The starting design is an antibody Fv whose heavy-chain and light-chain loops rest on one patch of an antibiotic biosynthesis monooxygenase from Acetobacteraceae.

The target sequence, which may be one domain of the protein, is: MSERTAFVVIAEFVARPERMGDFLVECRADAASSVGLEPGCRSFDAVVPDDAPDHVVLYEVYDSAAAFAAHKATAHYARFAQAVAEMTVGTPVVRSCTRVG

The starting design is: VH: EVQLVESGGVLVKPGGSLKLSCAASGFTFSKYFMSWVRQTPEKRLEWVATISSNSKYIYYTDDVKGRFTVSRDNARNNLFLQMSHLRSEDTGIYYCSRVNPLFVLGFWGRGTTLTVSS VL: DIQMTQSPTSLSVSVGETVTITCRISENVNNLLAWYQQKEGKSPQLLVYAADKLADGVPSRFSGSGSGTQYSLKINSLQSEDFGNYYCQHTFKFPFTFGGGTKVEIK

Folding the sequences together gives this model.
Amino acid sequence: MSERTAFVVIAEFVARPERMGDFLVECRADAASSVGLEPGCRSFDAVVPDDAPDHVVLYEVYDSAAAFAAHKATAHYARFAQAVAEMTVGTPVVRSCTRVG
Amino acid sequence: EVQLVESGGVLVKPGGSLKLSCAASGFTFSKYFMSWVRQTPEKRLEWVATISSNSKYIYYTDDVKGRFTVSRDNARNNLFLQMSHLRSEDTGIYYCSRVNPLFVLGFWGRGTTLTVSS
Amino acid sequence: DIQMTQSPTSLSVSVGETVTITCRISENVNNLLAWYQQKEGKSPQLLVYAADKLADGVPSRFSGSGSGTQYSLKINSLQSEDFGNYYCQHTFKFPFTFGGGTKVEIK
Repeated sequence: MSERTAFVVIAEFVARPERMGDFLVECRADAASSVGLEPGCRSFDAVVPDDAPDHVVLYEVYDSAAAFAAHKATAHYARFAQAVAEMTVGTPVVRSCTRVG
Repeated sequence: EVQLVESGGVLVKPGGSLKLSCAASGFTFSKYFMSWVRQTPEKRLEWVATISSNSKYIYYTDDVKGRFTVSRDNARNNLFLQMSHLRSEDTGIYYCSRVNPLFVLGFWGRGTTLTVSS
Repeated sequence: DIQMTQSPTSLSVSVGETVTITCRISENVNNLLAWYQQKEGKSPQLLVYAADKLADGVPSRFSGSGSGTQYSLKINSLQSEDFGNYYCQHTFKFPFTFGGGTKVEIK
């Protein structure tokens, strides 16, 4: 079993509370399309913090930085970016991360 | 453990005013959205209001808009519902609840009973 | 407002029977559907969230299912402590409306 280097992205969004249901639909659609259509996307999880019902955190795992760049060029990414513009507040917090476990 | 204790429910005449309180303990109150839900004498449940952790976002069911005001005191761990122009259809048990992820109501208080009657 | 229709309104059942309660909804709520149990004289308690996920401490004889506009709560091998009222609620958009309730009582 070989372990490959992963490129991890953690992104946090704050939805307008009245738009949270719609935003969750868009997060799930982006997750499903990324895993289903991008050979370089290994996993894509959406979670909600226990104390913040209006927050969504995306934990995204790609083969490489190039795979993440390819993700940002997709039509489903463009759709998700529009949802962020319409349904969230503030600037999303997006971090590239090193996997340590 | 999470505890929510409502108080202030009494008999009030139509047109009257009343303030309900909810004392919270066992969690970091200031981090959580809170809701009020009422239960009619017919046992129906009705969402009344939701307030964000910092009070920036506040939502009401339509039939209480303009009559009810939800507020919170994060320093004292209290949630409030100020009610005015009360009607007989406002009669019920009022619960406060801590909002969990997906806006579900994970923890409910014991309830306080409001009766609006001549 | 999203309309929620629960059926049946009431059930008379014996311990050990399997119970199914259905919630029909006027529009797609995208699995943002919860179930609550209210025992006589008590406050409601969360049983199921996200259509099919059990809340902490809920016995495995409870299960939720469904999607879109129709969801169900199933109680396998009903126990004496399961009698009470059951409510569905969506949390897709404000107002977060509840179903009318289902009373499950001893036969």

Residues are numbered sequentially along each chain, with no antibody numbering scheme. Nothing here is measured in a lab: the structures are modelled, and each effect is called from a computed assessment of the interface.

The target offers a helical stretch from P17 to R28 and an acidic loop from V48 to D54. The light chain lies along the helical stretch, while the heavy chain covers the loop and reaches across to the target's P17, E18 and M20. Each variant is compared with the parent sequence, meaning the best design up to that point.

The predicted effect of light-chain N31D on binding is favorable. This CDR-L1 position only grazes the target's R28, whether it holds asparagine or aspartate. Aspartate keeps much the same shape but adds a negative charge, so attraction to the nearby arginine is a plausible source of the gain. N31D joins the parent sequence.

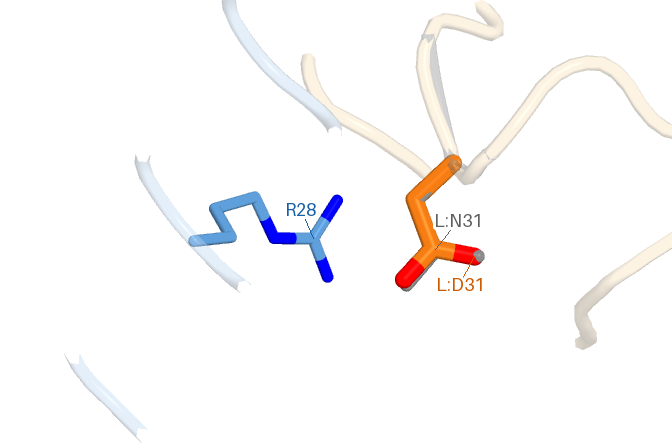
Light-chain N31D beside the target's R28, with the old side chain in gray, the new one in orange and target residues in blue. In every panel, a dashed line is a polar contact in that particular model; some don't hold up in repeat predictions, and the text doesn't count them.

Heavy-chain L102I is predicted to lower affinity sharply. The CDR-H3 leucine makes only glancing contact with the target's L24 and V48, yet with isoleucine the model cannot place the antibody with confidence. Those light contacts do not explain so large a loss. Isoleucine branches closer to the backbone and may disturb the shape of the loop. Leucine stays.

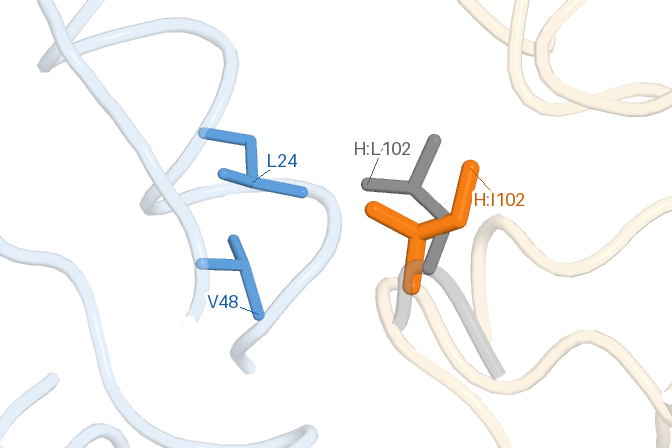
Heavy-chain L102I, shown with the target's L24 and V48.

The heavy-chain Y57N variant is expected to bind far less strongly than the parent sequence. In CDR-H2, the tyrosine lies against the target's P17, a familiar pairing in which an aromatic face covers a proline ring. Asparagine is shorter and more polar, and probably cannot supply that surface. No reliable pose emerges, and the mutation is dropped.

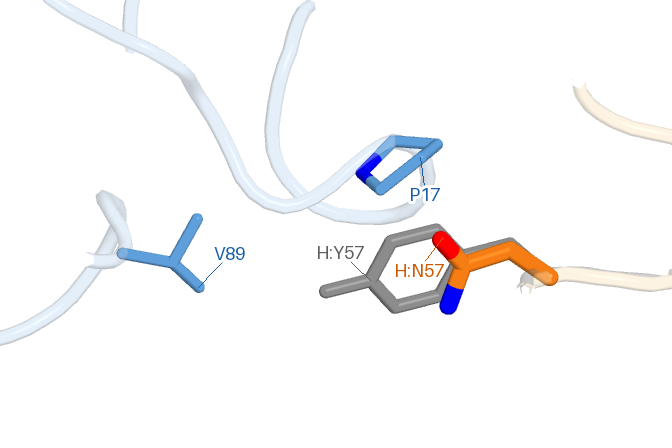
Heavy-chain Y57N laid onto the earlier design's pose, with the target's P17 and V89.

With heavy-chain K31Y, the complex is predicted to form much less readily. The CDR-H1 lysine rests against the target's D51 and forms a salt bridge with it. Tyrosine removes the positive charge and puts a bulky ring next to an acidic loop, which may be why the variant has no well-defined placement. The parent sequence keeps its lysine.

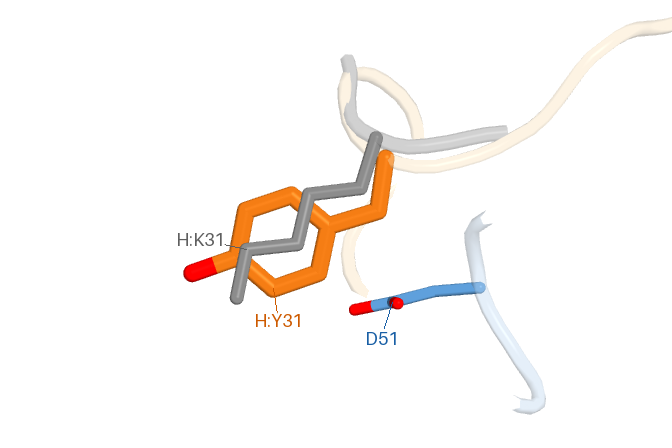
Heavy-chain K31Y laid onto the earlier design's pose, with the target's D51.

The modelled effect of heavy-chain Y32K is strongly detrimental. This tyrosine, also in CDR-H1, packs against the target's D51, and without it the binding pose becomes uncertain. Although lysine complements the charge of an aspartate, the result suggests that the ring's broad, rigid surface matters more at this position. Tyrosine is retained.

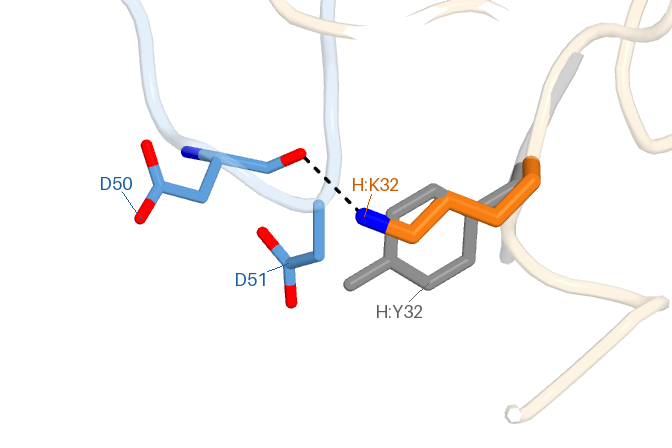
Heavy-chain Y32K, shown with the target's D50 and D51.

Heavy-chain F33W comes out as affinity-enhancing in the prediction. Both the old and new CDR-H1 rings contact the target's P17, P53 and D54, spanning the helical stretch and the loop. The larger tryptophan may fill that space more completely. The gain comes despite some lost packing elsewhere, between heavy-chain Y59 and the target's E18 and between heavy-chain F103 and the target's P17. The parent sequence now carries F33W alongside light-chain N31D.

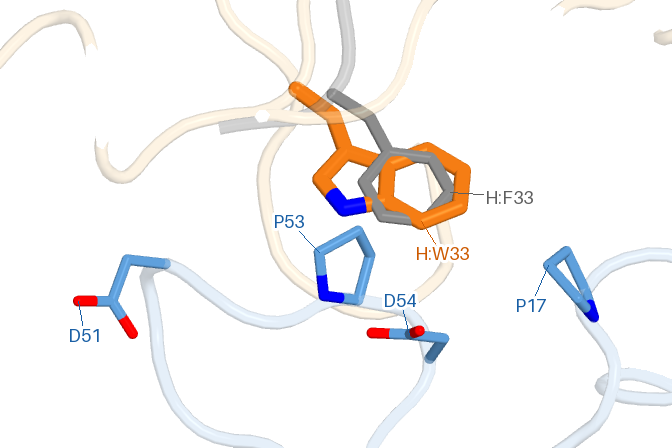
Heavy-chain F33W, shown with the target's P17, D51, P53 and D54.

The heavy-chain K31E variant is predicted to bind much more weakly than the parent sequence. In the current parent, the lysine still leans on the target's D51, although the salt bridge is no longer seen. Glutamate keeps the contact but brings a negative charge close to the aspartate, making repulsion a likely cause. Both replacements tried here remove a positive charge beside an acidic loop, and neither is kept.

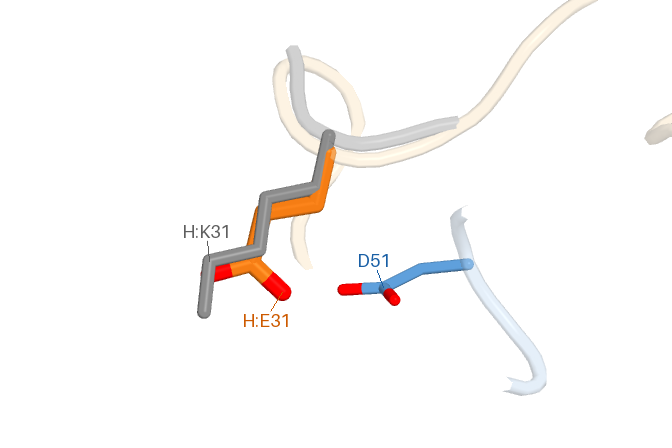
Heavy-chain K31E, shown with the target's D51.

Upon heavy-chain Y57R, the modelled complex forms far less readily. The tyrosine's contact with the target's P17 gives way to an unsettled pose. Arginine has length and a flat tip, but it is charged and flexible, and seems no better suited than asparagine to covering the proline. The parent sequence is unchanged.

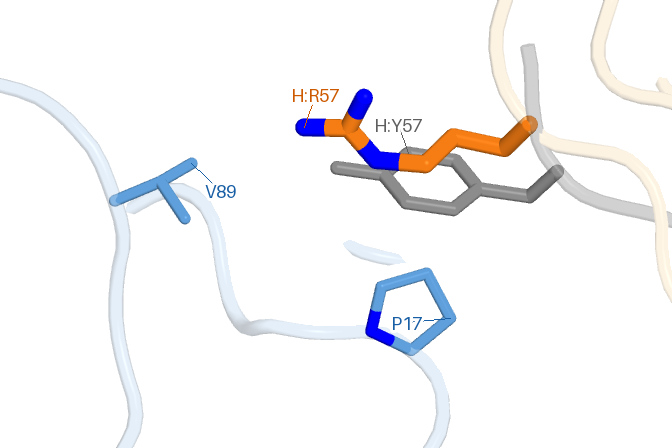
Heavy-chain Y57R, shown with the target's P17 and V89.

The computed effect of light-chain F92N on binding is very unfavorable. The CDR-L3 phenylalanine sits over the target's G21, where the absence of a side chain lets a ring come close to the helix backbone. A small, polar asparagine would probably leave that surface uncovered, and the model finds no convincing arrangement for the variant. Phenylalanine stays.

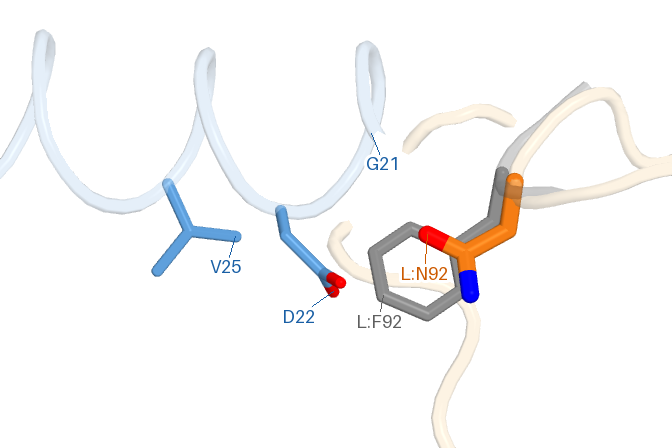
Light-chain F92N, shown with the target's G21, D22 and V25.

Light-chain N30I is predicted to be strongly affinity-lowering. This CDR-L1 asparagine packs against the target's V25 and takes part in a backbone hydrogen bond with its R28. Isoleucine offers a hydrophobic partner for the valine, but the pose is no longer dependable. Its branched side chain may disfavor the local geometry that supports the hydrogen bond. The mutation is set aside.

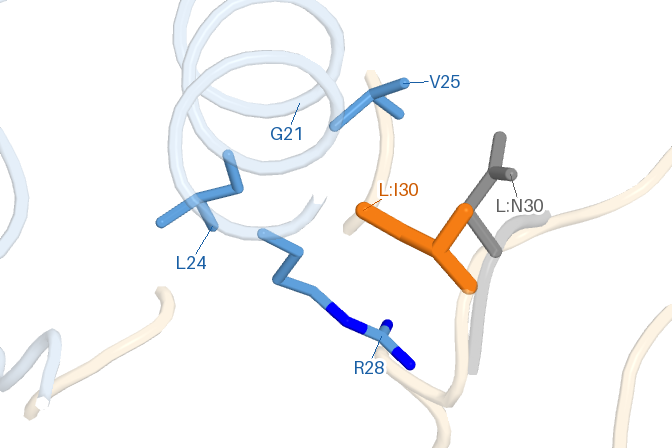
Light-chain N30I, shown with the target's G21, L24, V25 and R28.

The heavy-chain W33Y variant is modelled as binding far less strongly than the parent sequence. Tryptophan covers the target's P17, P53 and D54, whereas tyrosine yields no trustworthy pose. Ring size alone is an incomplete explanation, since phenylalanine supports a pose in the starting design. Tyrosine's hydroxyl may be hard to accommodate here. Tryptophan remains.

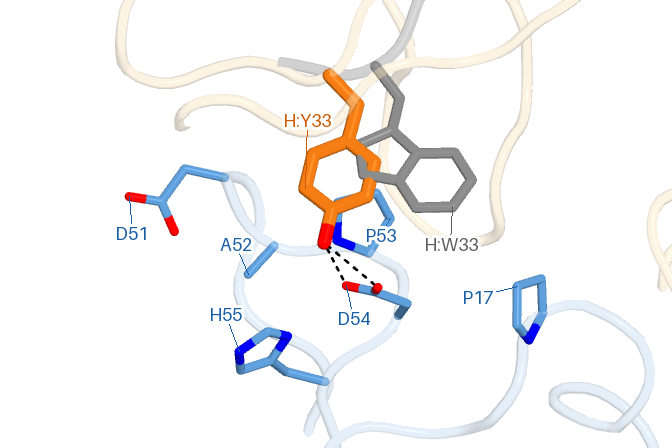
Heavy-chain W33Y, shown with the target's P17 and D51 through H55.

With light-chain F94V, the complex is expected to form much less readily. In the parent sequence, this CDR-L3 ring rests against the target's E18. Valine is also hydrophobic, but it is probably too short to make the same contact, and the antibody's position on the target becomes uncertain. F94V is not carried forward.

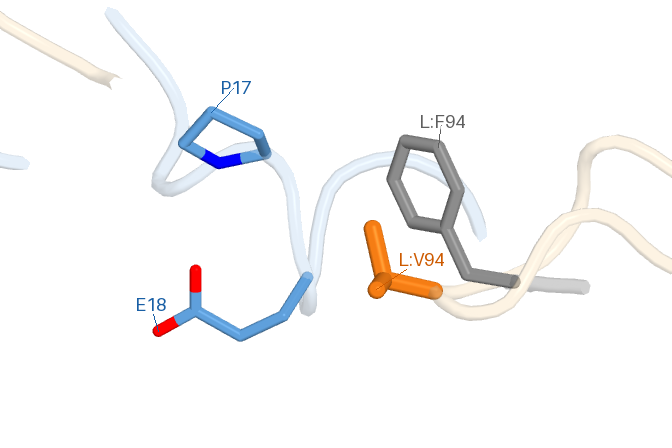
Light-chain F94V, shown with the target's P17 and E18.

The predicted effect of heavy-chain Y57L is severely detrimental. Leucine offers a nonpolar surface in place of the ring on the target's P17, yet it too leaves the model without a clear pose. With polar, charged and aliphatic replacements all faring badly, the common factor appears to be loss of the aromatic side chain. Tyrosine keeps its place.

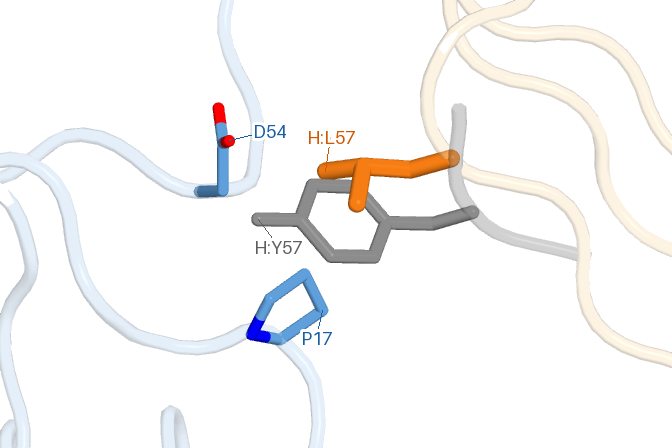
Heavy-chain Y57L, shown with the target's P17 and D54.

Heavy-chain W33L is computed to reduce affinity substantially. Leucine lacks the flat face that tryptophan presents to the target's P17, P53 and D54, and the variant cannot be placed reliably. Taken together, the results at this position suggest a preference for a broad, mostly nonpolar ring. The parent sequence keeps tryptophan.

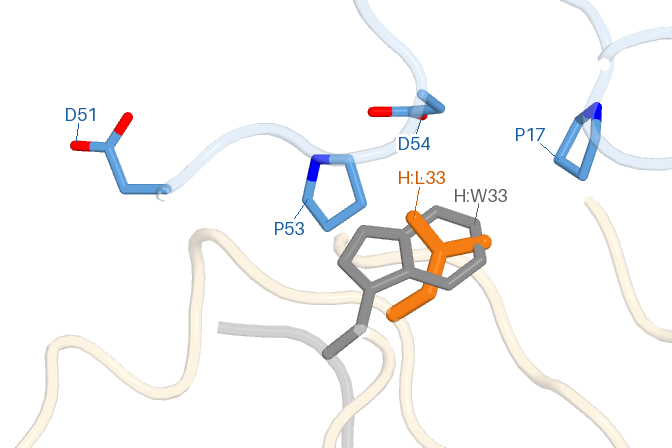
Heavy-chain W33L, shown with the target's P17, D51, P53 and D54.

The heavy-chain P101S variant is predicted to bind far more strongly than the parent sequence. The CDR-H3 proline packs against the target's V48 and D50. Serine preserves that packing, hydrogen-bonds to the backbone of V48 and makes a backbone-to-backbone hydrogen bond with D50. Proline has neither a hydroxyl nor a backbone NH to donate, so these bonds probably account for much of the gain. Nearby, heavy-chain Y32 gains packing on the target's D50 and heavy-chain L102 settles against its V48, while heavy-chain K31 loses contact with its D51. P101S is kept.

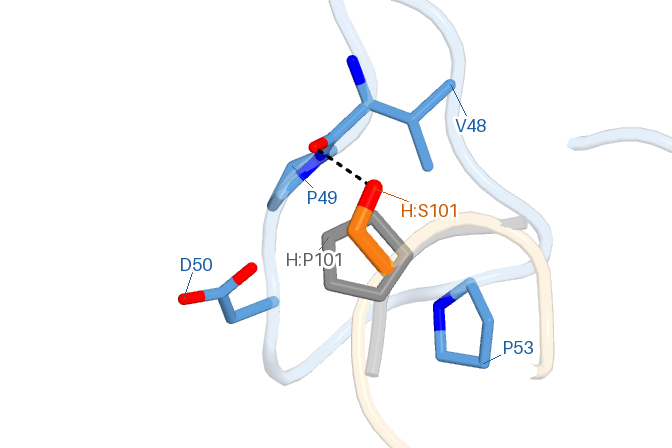
Heavy-chain P101S, shown with the target's V48, P49, D50 and P53.

The best design overall combines light-chain N31D with heavy-chain F33W and P101S. Its interface is modelled with confidence, and its predicted binding is far better than that of the starting design. In this complex, light-chain D31 forms a salt bridge with the target's R28.

The final design is: VH: EVQLVESGGVLVKPGGSLKLSCAASGFTFSKYWMSWVRQTPEKRLEWVATISSNSKYIYYTDDVKGRFTVSRDNARNNLFLQMSHLRSEDTGIYYCSRVNSLFVLGFWGRGTTLTVSS VL: DIQMTQSPTSLSVSVGETVTITCRISENVNDLLAWYQQKEGKSPQLLVYAADKLADGVPSRFSGSGSGTQYSLKINSLQSEDFGNYYCQHTFKFPFTFGGGTKVEIK

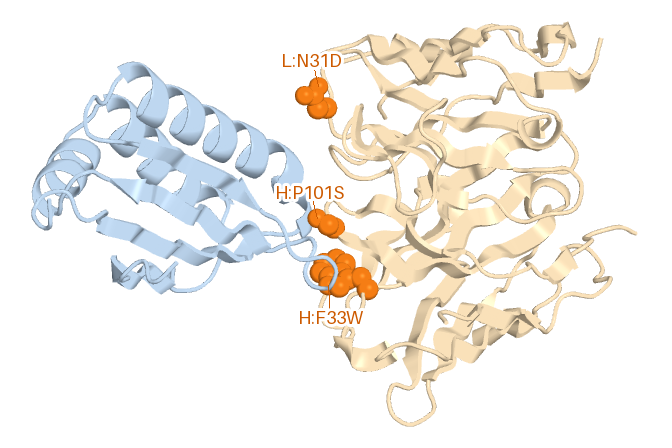
The whole final complex, with the target in pale blue, the binder in pale orange and the side chains that differ from the start as orange spheres.

Against this target, the predictions favor aromatic cover for the prolines and the helical surface. That means tryptophan at heavy-chain 33 across the target's P17, P53 and D54, tyrosine at heavy-chain 57 on its P17, and phenylalanines at light-chain 92 and 94 over its G21 and E18. Heavy-chain Y59, V99 and F103 and light-chain L32 also contribute contacts, though their alternatives are untested.

Along the target's acidic loop, the predictions favor a small hydrogen-bond donor, serine, at heavy-chain 101, with tyrosine retained at heavy-chain 32 and lysine at heavy-chain 31. Near the target's R28, they favor asparagine at light-chain 30 and a negative charge at light-chain 31. They argue against replacing the interface rings with non-aromatic side chains, putting tyrosine at heavy-chain 33, bringing an acid close to the target's D51, or introducing isoleucine at heavy-chain 102 or light-chain 30.